Substitutions in a minibinder against an Activator of Hsp90 ATPase homologue

The target is an Activator of Hsp90 ATPase homologue 1/2-like C-terminal domain-containing protein from Gammaproteobacteria.

Target sequence: MDGSTTNDAVLQTTRTYPWPADTIYQAFADPERLAKWWGPNGFSNTFETFGFAEGGEWRYTMHSPDGQDFKNVCVFVELIPAEKLVIKHDSAPRFTLTITLEESNNQTLLTWTQKFEDPQVASAVRHLAEPGNEQNLDRLGENLNRSA

Starting binder: SIDFDKLSEEERFLEGIKLLQKYEKELKEKKKKGEKISEEEKELFEEAISYLSGPAAPLYAMLFNQLIQ

Every structure and effect reported here comes from computational prediction, not measurement.

Round 1. In our computational screen, S53W is predicted to weaken binding. Binder S53 sits in the loop between helices 2 and 3 and hydrogen bonds to the backbone of target A92. With tryptophan there, the complex has no reliable pose, so the ring may be too large for the site. The starting design remains the running best.

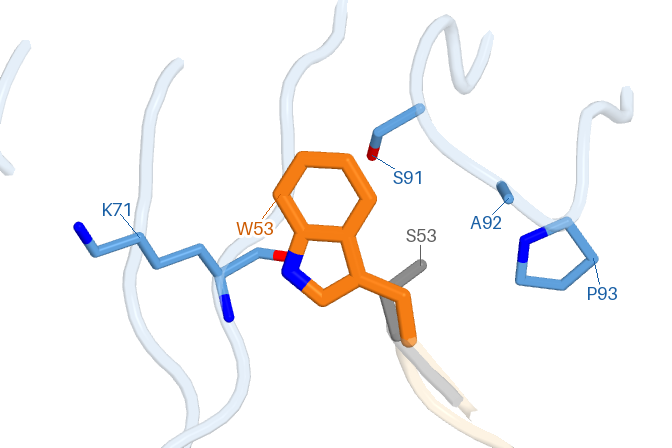
S53W near target K71, S91, A92 and P93, with the old side chain gray, the new one orange and target residues blue. The close-ups each come from a single predicted structure, whose polar contacts are dashed; some don't hold up in repeat predictions, and the text doesn't count them.

Round 2. Variant S53W with A57M on the binder; predicted affinity decreases relative to the running best. Binder A57, in helix 3, rests against target F70. The pose is again uncertain. Since S53W is unfavorable alone, we learn only that the methionine does not rescue it. Neither is kept.

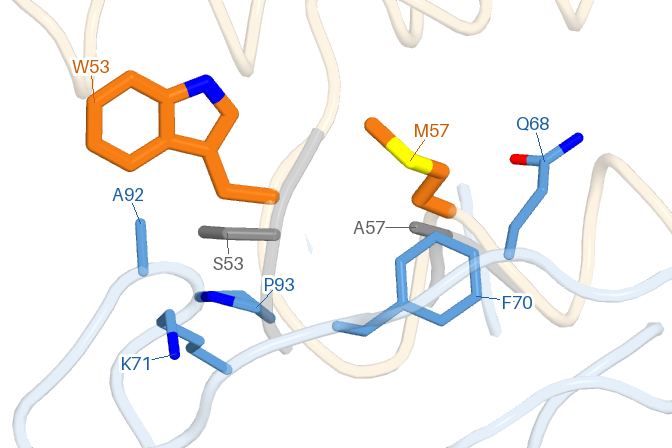
S53W and A57M near target F70, K71 and A92.

Round 3. E10D renders the binder more potent at binding the target, as modelled. In binder helix 1, E10 only grazes target A92, P93 and R94, whereas D10 packs against R94 and forms a salt bridge with it. The charge is unchanged, so the shorter side chain probably places its carboxylate better. The gain comes despite binder N65 losing its hydrogen bond to target D66. E10D enters the running best.

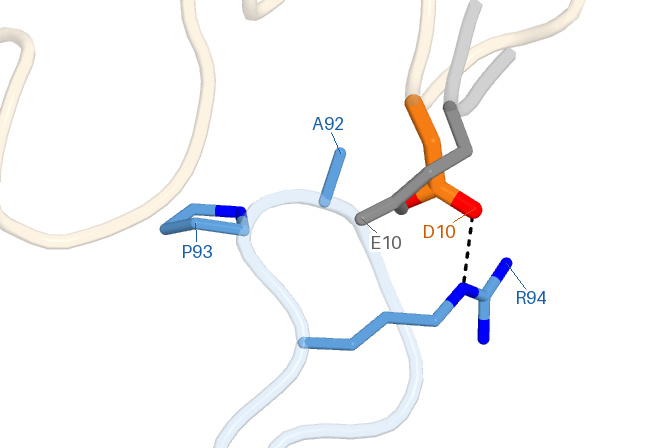
E10D beside target A92, P93 and R94.

Round 4. The pair E9F and D10F is predicted to weaken binding greatly. Both acidic residues of binder helix 1 form salt bridges with target R94, and E9 also lies against target S91 and A92. The variant cannot be placed with confidence. Phenylalanines cannot supply that charge pairing, and their bulk may add to the cost. Both are dropped.

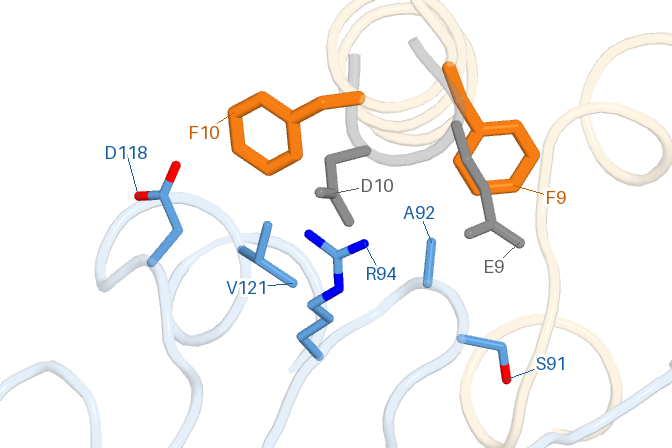
E9F and D10F near target S91, A92 and R94.

Round 5. Variant I49M on the binder; computed affinity falls below that of the running best. I49, in binder helix 2, packs against target F70. Methionine is also hydrophobic, yet gives no dependable pose. The branched, less flexible isoleucine may fit the ring better, and it stays.

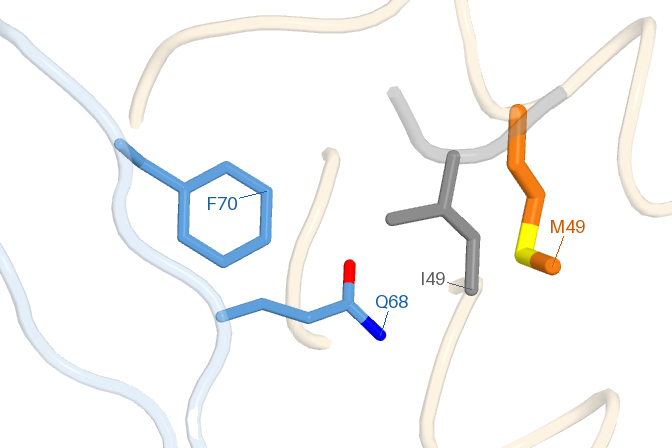
I49M beside target Q68 and F70.

Round 6. E24N is expected to make the binder less potent. E24, in binder helix 1, hydrogen bonds to target H127, while the shorter, neutral asparagine holds no stable contact. Binder D10 and Q21 gain hydrogen bonds to the backbone of target R94 and A124, but binder E9 and Q21 lose packing on target A92 and A124. Reaching the histidine appears to matter, and E24 is retained.

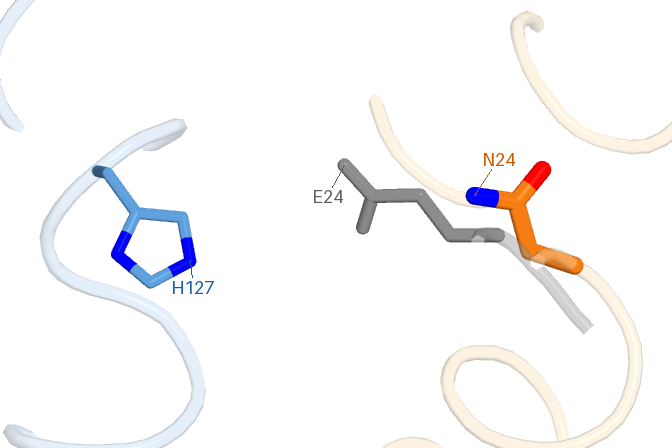
E24N beside target H127.

Round 7. In our screen, S53D with M62Q is predicted to strengthen binding greatly. Binder loop residue 53 trades its hydrogen bond to the backbone of target A92 for one to the backbone of target K71, and packs against that lysine, whose positive charge may also suit aspartate. In binder helix 3, M62 lies against target P40 and F43; Q62 keeps the F43 contact and hydrogen bonds to the backbone of target N41, which a methionine side chain cannot readily do. The credit cannot be divided, and both are carried forward.

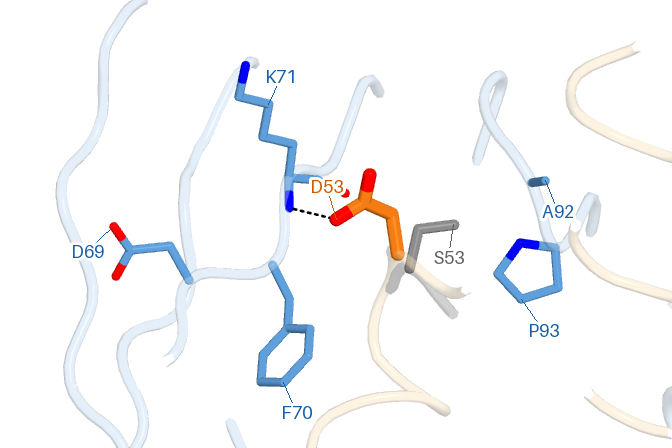
S53D near target F70, K71, A92 and P93.

Round 8. Variant E9S with L63Y on the binder; modelled affinity drops far below that of the running best. Binder E9 makes a salt bridge with target R94 and a hydrogen bond to the backbone of target A92, while L63, in helix 3, meets target L128. No reliable pose remains. Loss of the charge, crowding by tyrosine or both could be responsible. Neither is kept.

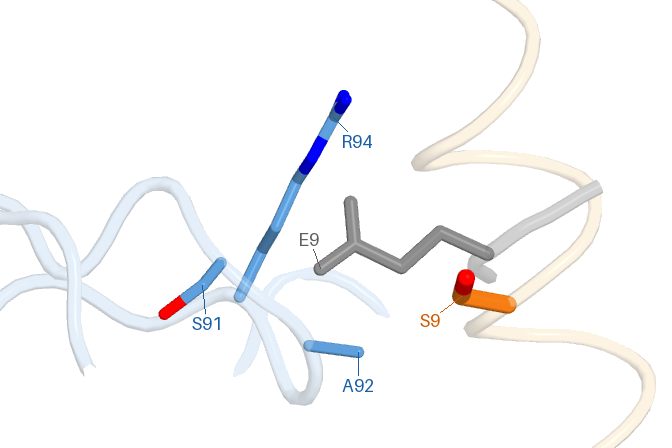
E9S near target S91, A92 and R94.

Round 9. D53Y renders the binder much less potent in the prediction. It replaces the aspartate that bonds to the backbone of target K71, and the pose becomes uncertain. Together with S53W, this suggests that the loop position suits a small polar group better than an aromatic ring. D53 stays.

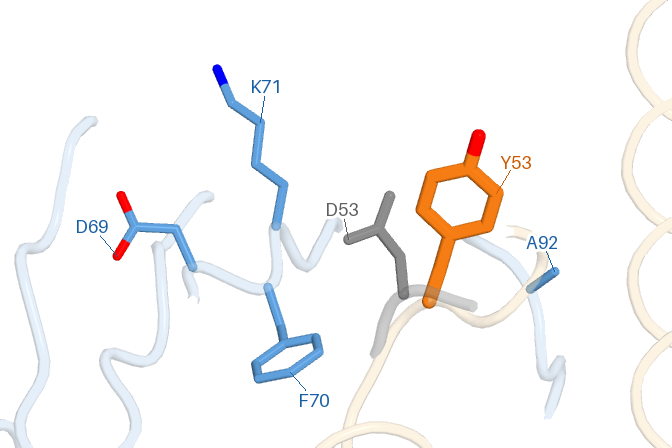
D53Y near target D69, F70, K71 and A92.

Round 10. L63A is predicted to weaken binding substantially. Binder L63 packs against target L128, but alanine makes no lasting contact. The change reaches helix 1, where binder D10 loses its salt bridge to target R94 and E9 loses its hydrogen bond to target A92, although binder I17 and Q21 gain contacts with target A124. The leucine may help seat the whole binder, and it is retained.

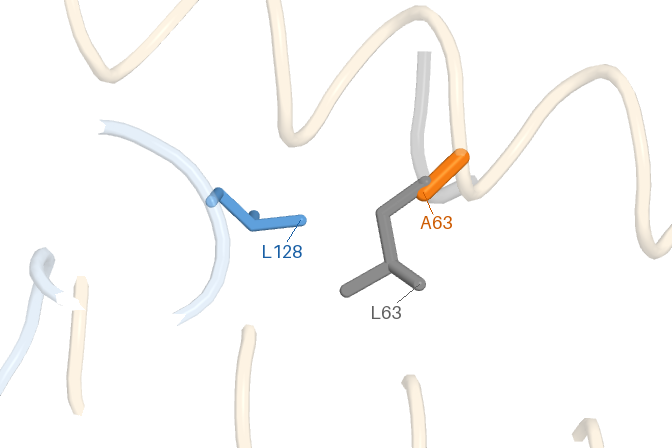
L63A beside target L128.

Round 11. Variant F4W with A61V on the binder; predicted affinity rises far above that of the running best. Binder loop residue 4 has no stable target contact in either form. In helix 3, A61 only skims target Q68 and F70, whereas V61 packs against both target F43 and F70. Binder I17 gains packing on target V121 and A124, and binder Q62 gains a hydrogen bond to target Q135, while binder Y60 and N65 lose hydrogen bonds. Valine filling space beside two aromatic rings is a plausible cause, but an indirect effect of W4 cannot be excluded. Both are carried forward.

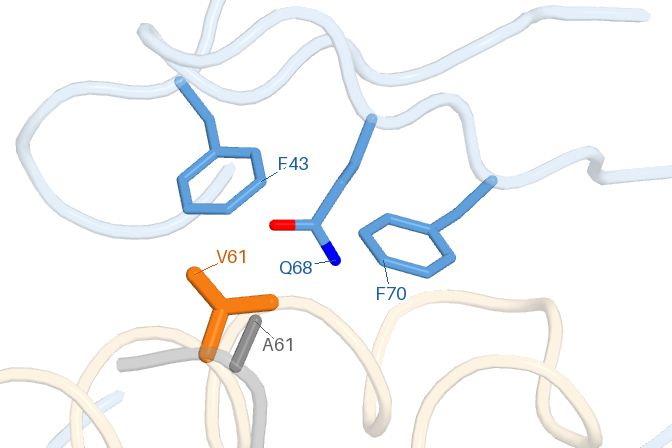
A61V beside target F43, Q68 and F70.

Round 12. Q62V is computed to make the binder less potent. Binder Q62 packs on target P40 and hydrogen bonds to target Q135 and the backbone of N41. The short, nonpolar valine only brushes target F43, and binder I17 loses its packing too. The site seems to favor the reach and hydrogen bonding of glutamine, which stays.

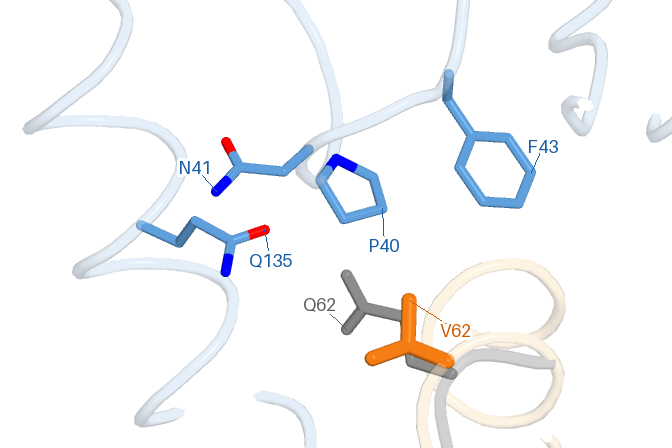
Q62V near target P40, N41, F43 and Q135.

Round 13. Our screen predicts that I49S with D53N weakens binding greatly. Binder residue 49 gives up its packing on target F70 and just grazes target Q68. Binder N53 loses the hold on target K71 and sits loosely by target A92 and P93. Asparagine is close to aspartate in size, so charge may matter here, but the lost hydrophobic contact could equally explain the result. Both are dropped.

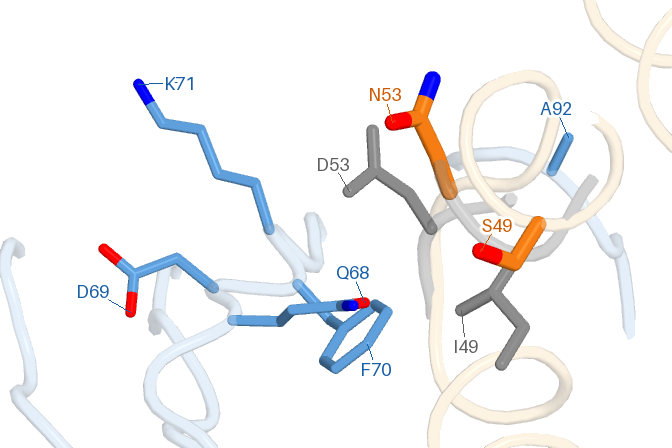
I49S and D53N near target Q68, F70, K71 and A92.

Round 14. Variant L63A on the binder, now alongside W4 and V61; modelled affinity is far lower than for the running best. This time alanine still touches target L128, while binder I17 loses target V121 and binder Y60 regains a hydrogen bond to the backbone of target A124. These shifts do not explain so large a drop. The agreement with round 10 suggests that leucine's larger hydrophobic surface matters, and L63 stays.

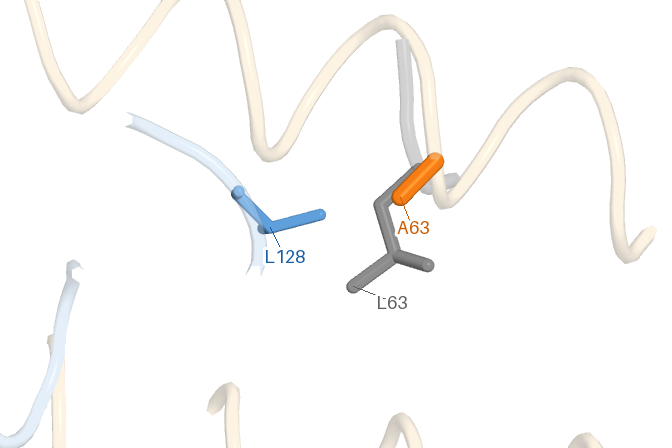
L63A next to target L128.

Round 15. L14Y with A57G renders the binder neither more nor less potent, by prediction. In binder helix 1, L14 lightly touches target D118, Q120 and V121, and Y14 hydrogen bonds to Q120. Binder G57, lacking the methyl group, loses most of its contact with target F70, and binder I17 loses its packing. Gains and losses may cancel, or both positions may be tolerant. The running best is unchanged.

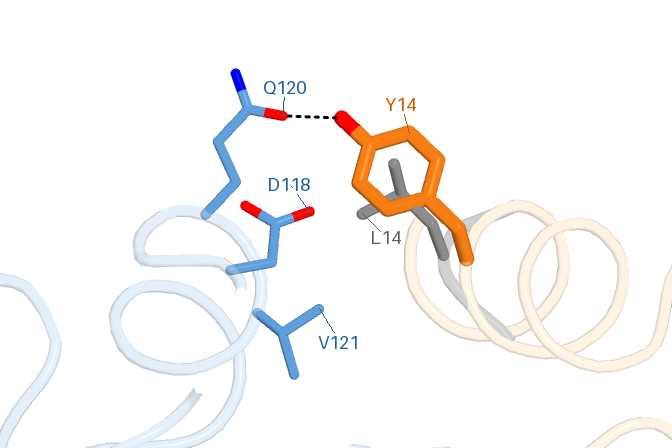
L14Y near target D118, Q120 and V121.

Round 16. D53I with G54Y is predicted to weaken binding sharply. Both binder loop residues hydrogen bond to the backbone of target K71, D53 through its side chain and G54 through its own backbone. The variant has no trustworthy pose. Isoleucine lacks a polar group, and tyrosine may obstruct the close approach that glycine allows. Neither is kept.

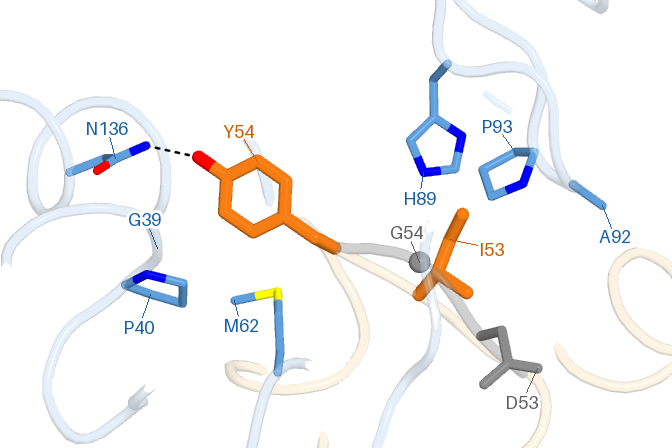
D53I and G54Y near target M62, H89, A92 and P93.

Round 17. Variant E9S with D10F on the binder; computed affinity decreases relative to the running best. Binder S9 barely reaches target A92. F10 packs against target S91, A92 and R94, but both salt bridges to R94 are gone, as is the packing of binder I17. Aromatic contact apparently does not make up for these losses, and the acidic pair stays.

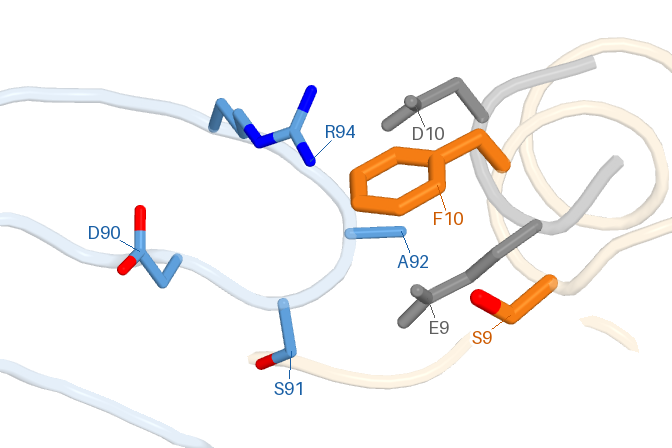
E9S and D10F near target S91, A92 and R94.

Round 18. E24T with Q62E is expected to render the binder much less potent. Binder T24 no longer engages target H127, echoing E24N. Binder E62 loses the contacts with target P40, N41 and Q135. Glutamate has the shape of glutamine but cannot donate a hydrogen bond, which may account for that loss. The two effects are not separated, and neither substitution is kept.

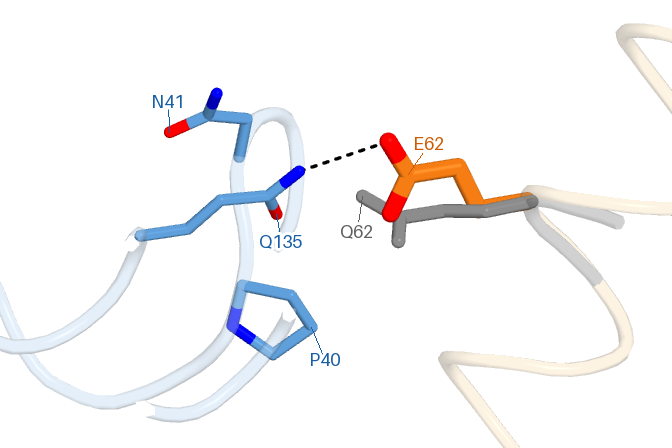
Q62E near target P40, N41 and Q135.

The overall best is the round 11 design, carrying F4W, E10D, S53D, A61V and M62Q. It is predicted to bind far better than the starting binder, with a confidently modelled interface.

Final binder: SIDWDKLSEDERFLEGIKLLQKYEKELKEKKKKGEKISEEEKELFEEAISYLDGPAAPLYVQLFNQLIQ

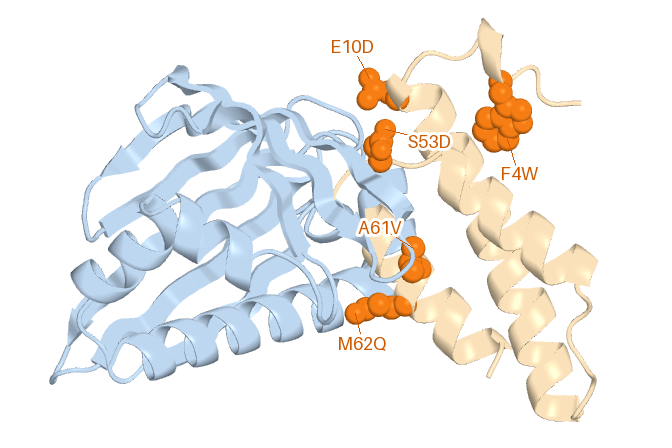
The whole final complex, with the target pale blue, the binder pale orange and side chains that differ from the start as orange spheres.

The predictions favor a hydrophobic center held by specific polar contacts. Binder I49, A57, P58 and V61 gather around target F70, with P58 and V61 also meeting target F43. Binder L59, Y60 and L63 cover target L128, and binder F13 and I17 lie against target V121. Isoleucine is preferred to methionine at binder position 49, and leucine is strongly preferred to alanine at 63.

For the polar contacts, the predictions favor acids at binder positions 9 and 10 facing target R94, with aspartate at 10, and glutamate at 24 to reach target H127. They favor aspartate and glycine at binder positions 53 and 54 along the backbone of target K71, and glutamine at 62 for target N41 and Q135. The support for E9, G54 and V61 comes only from paired substitutions. The changes to avoid are aromatic rings at binder position 53, removal of the acidic pair, and shorter side chains at 24, 62 or 63.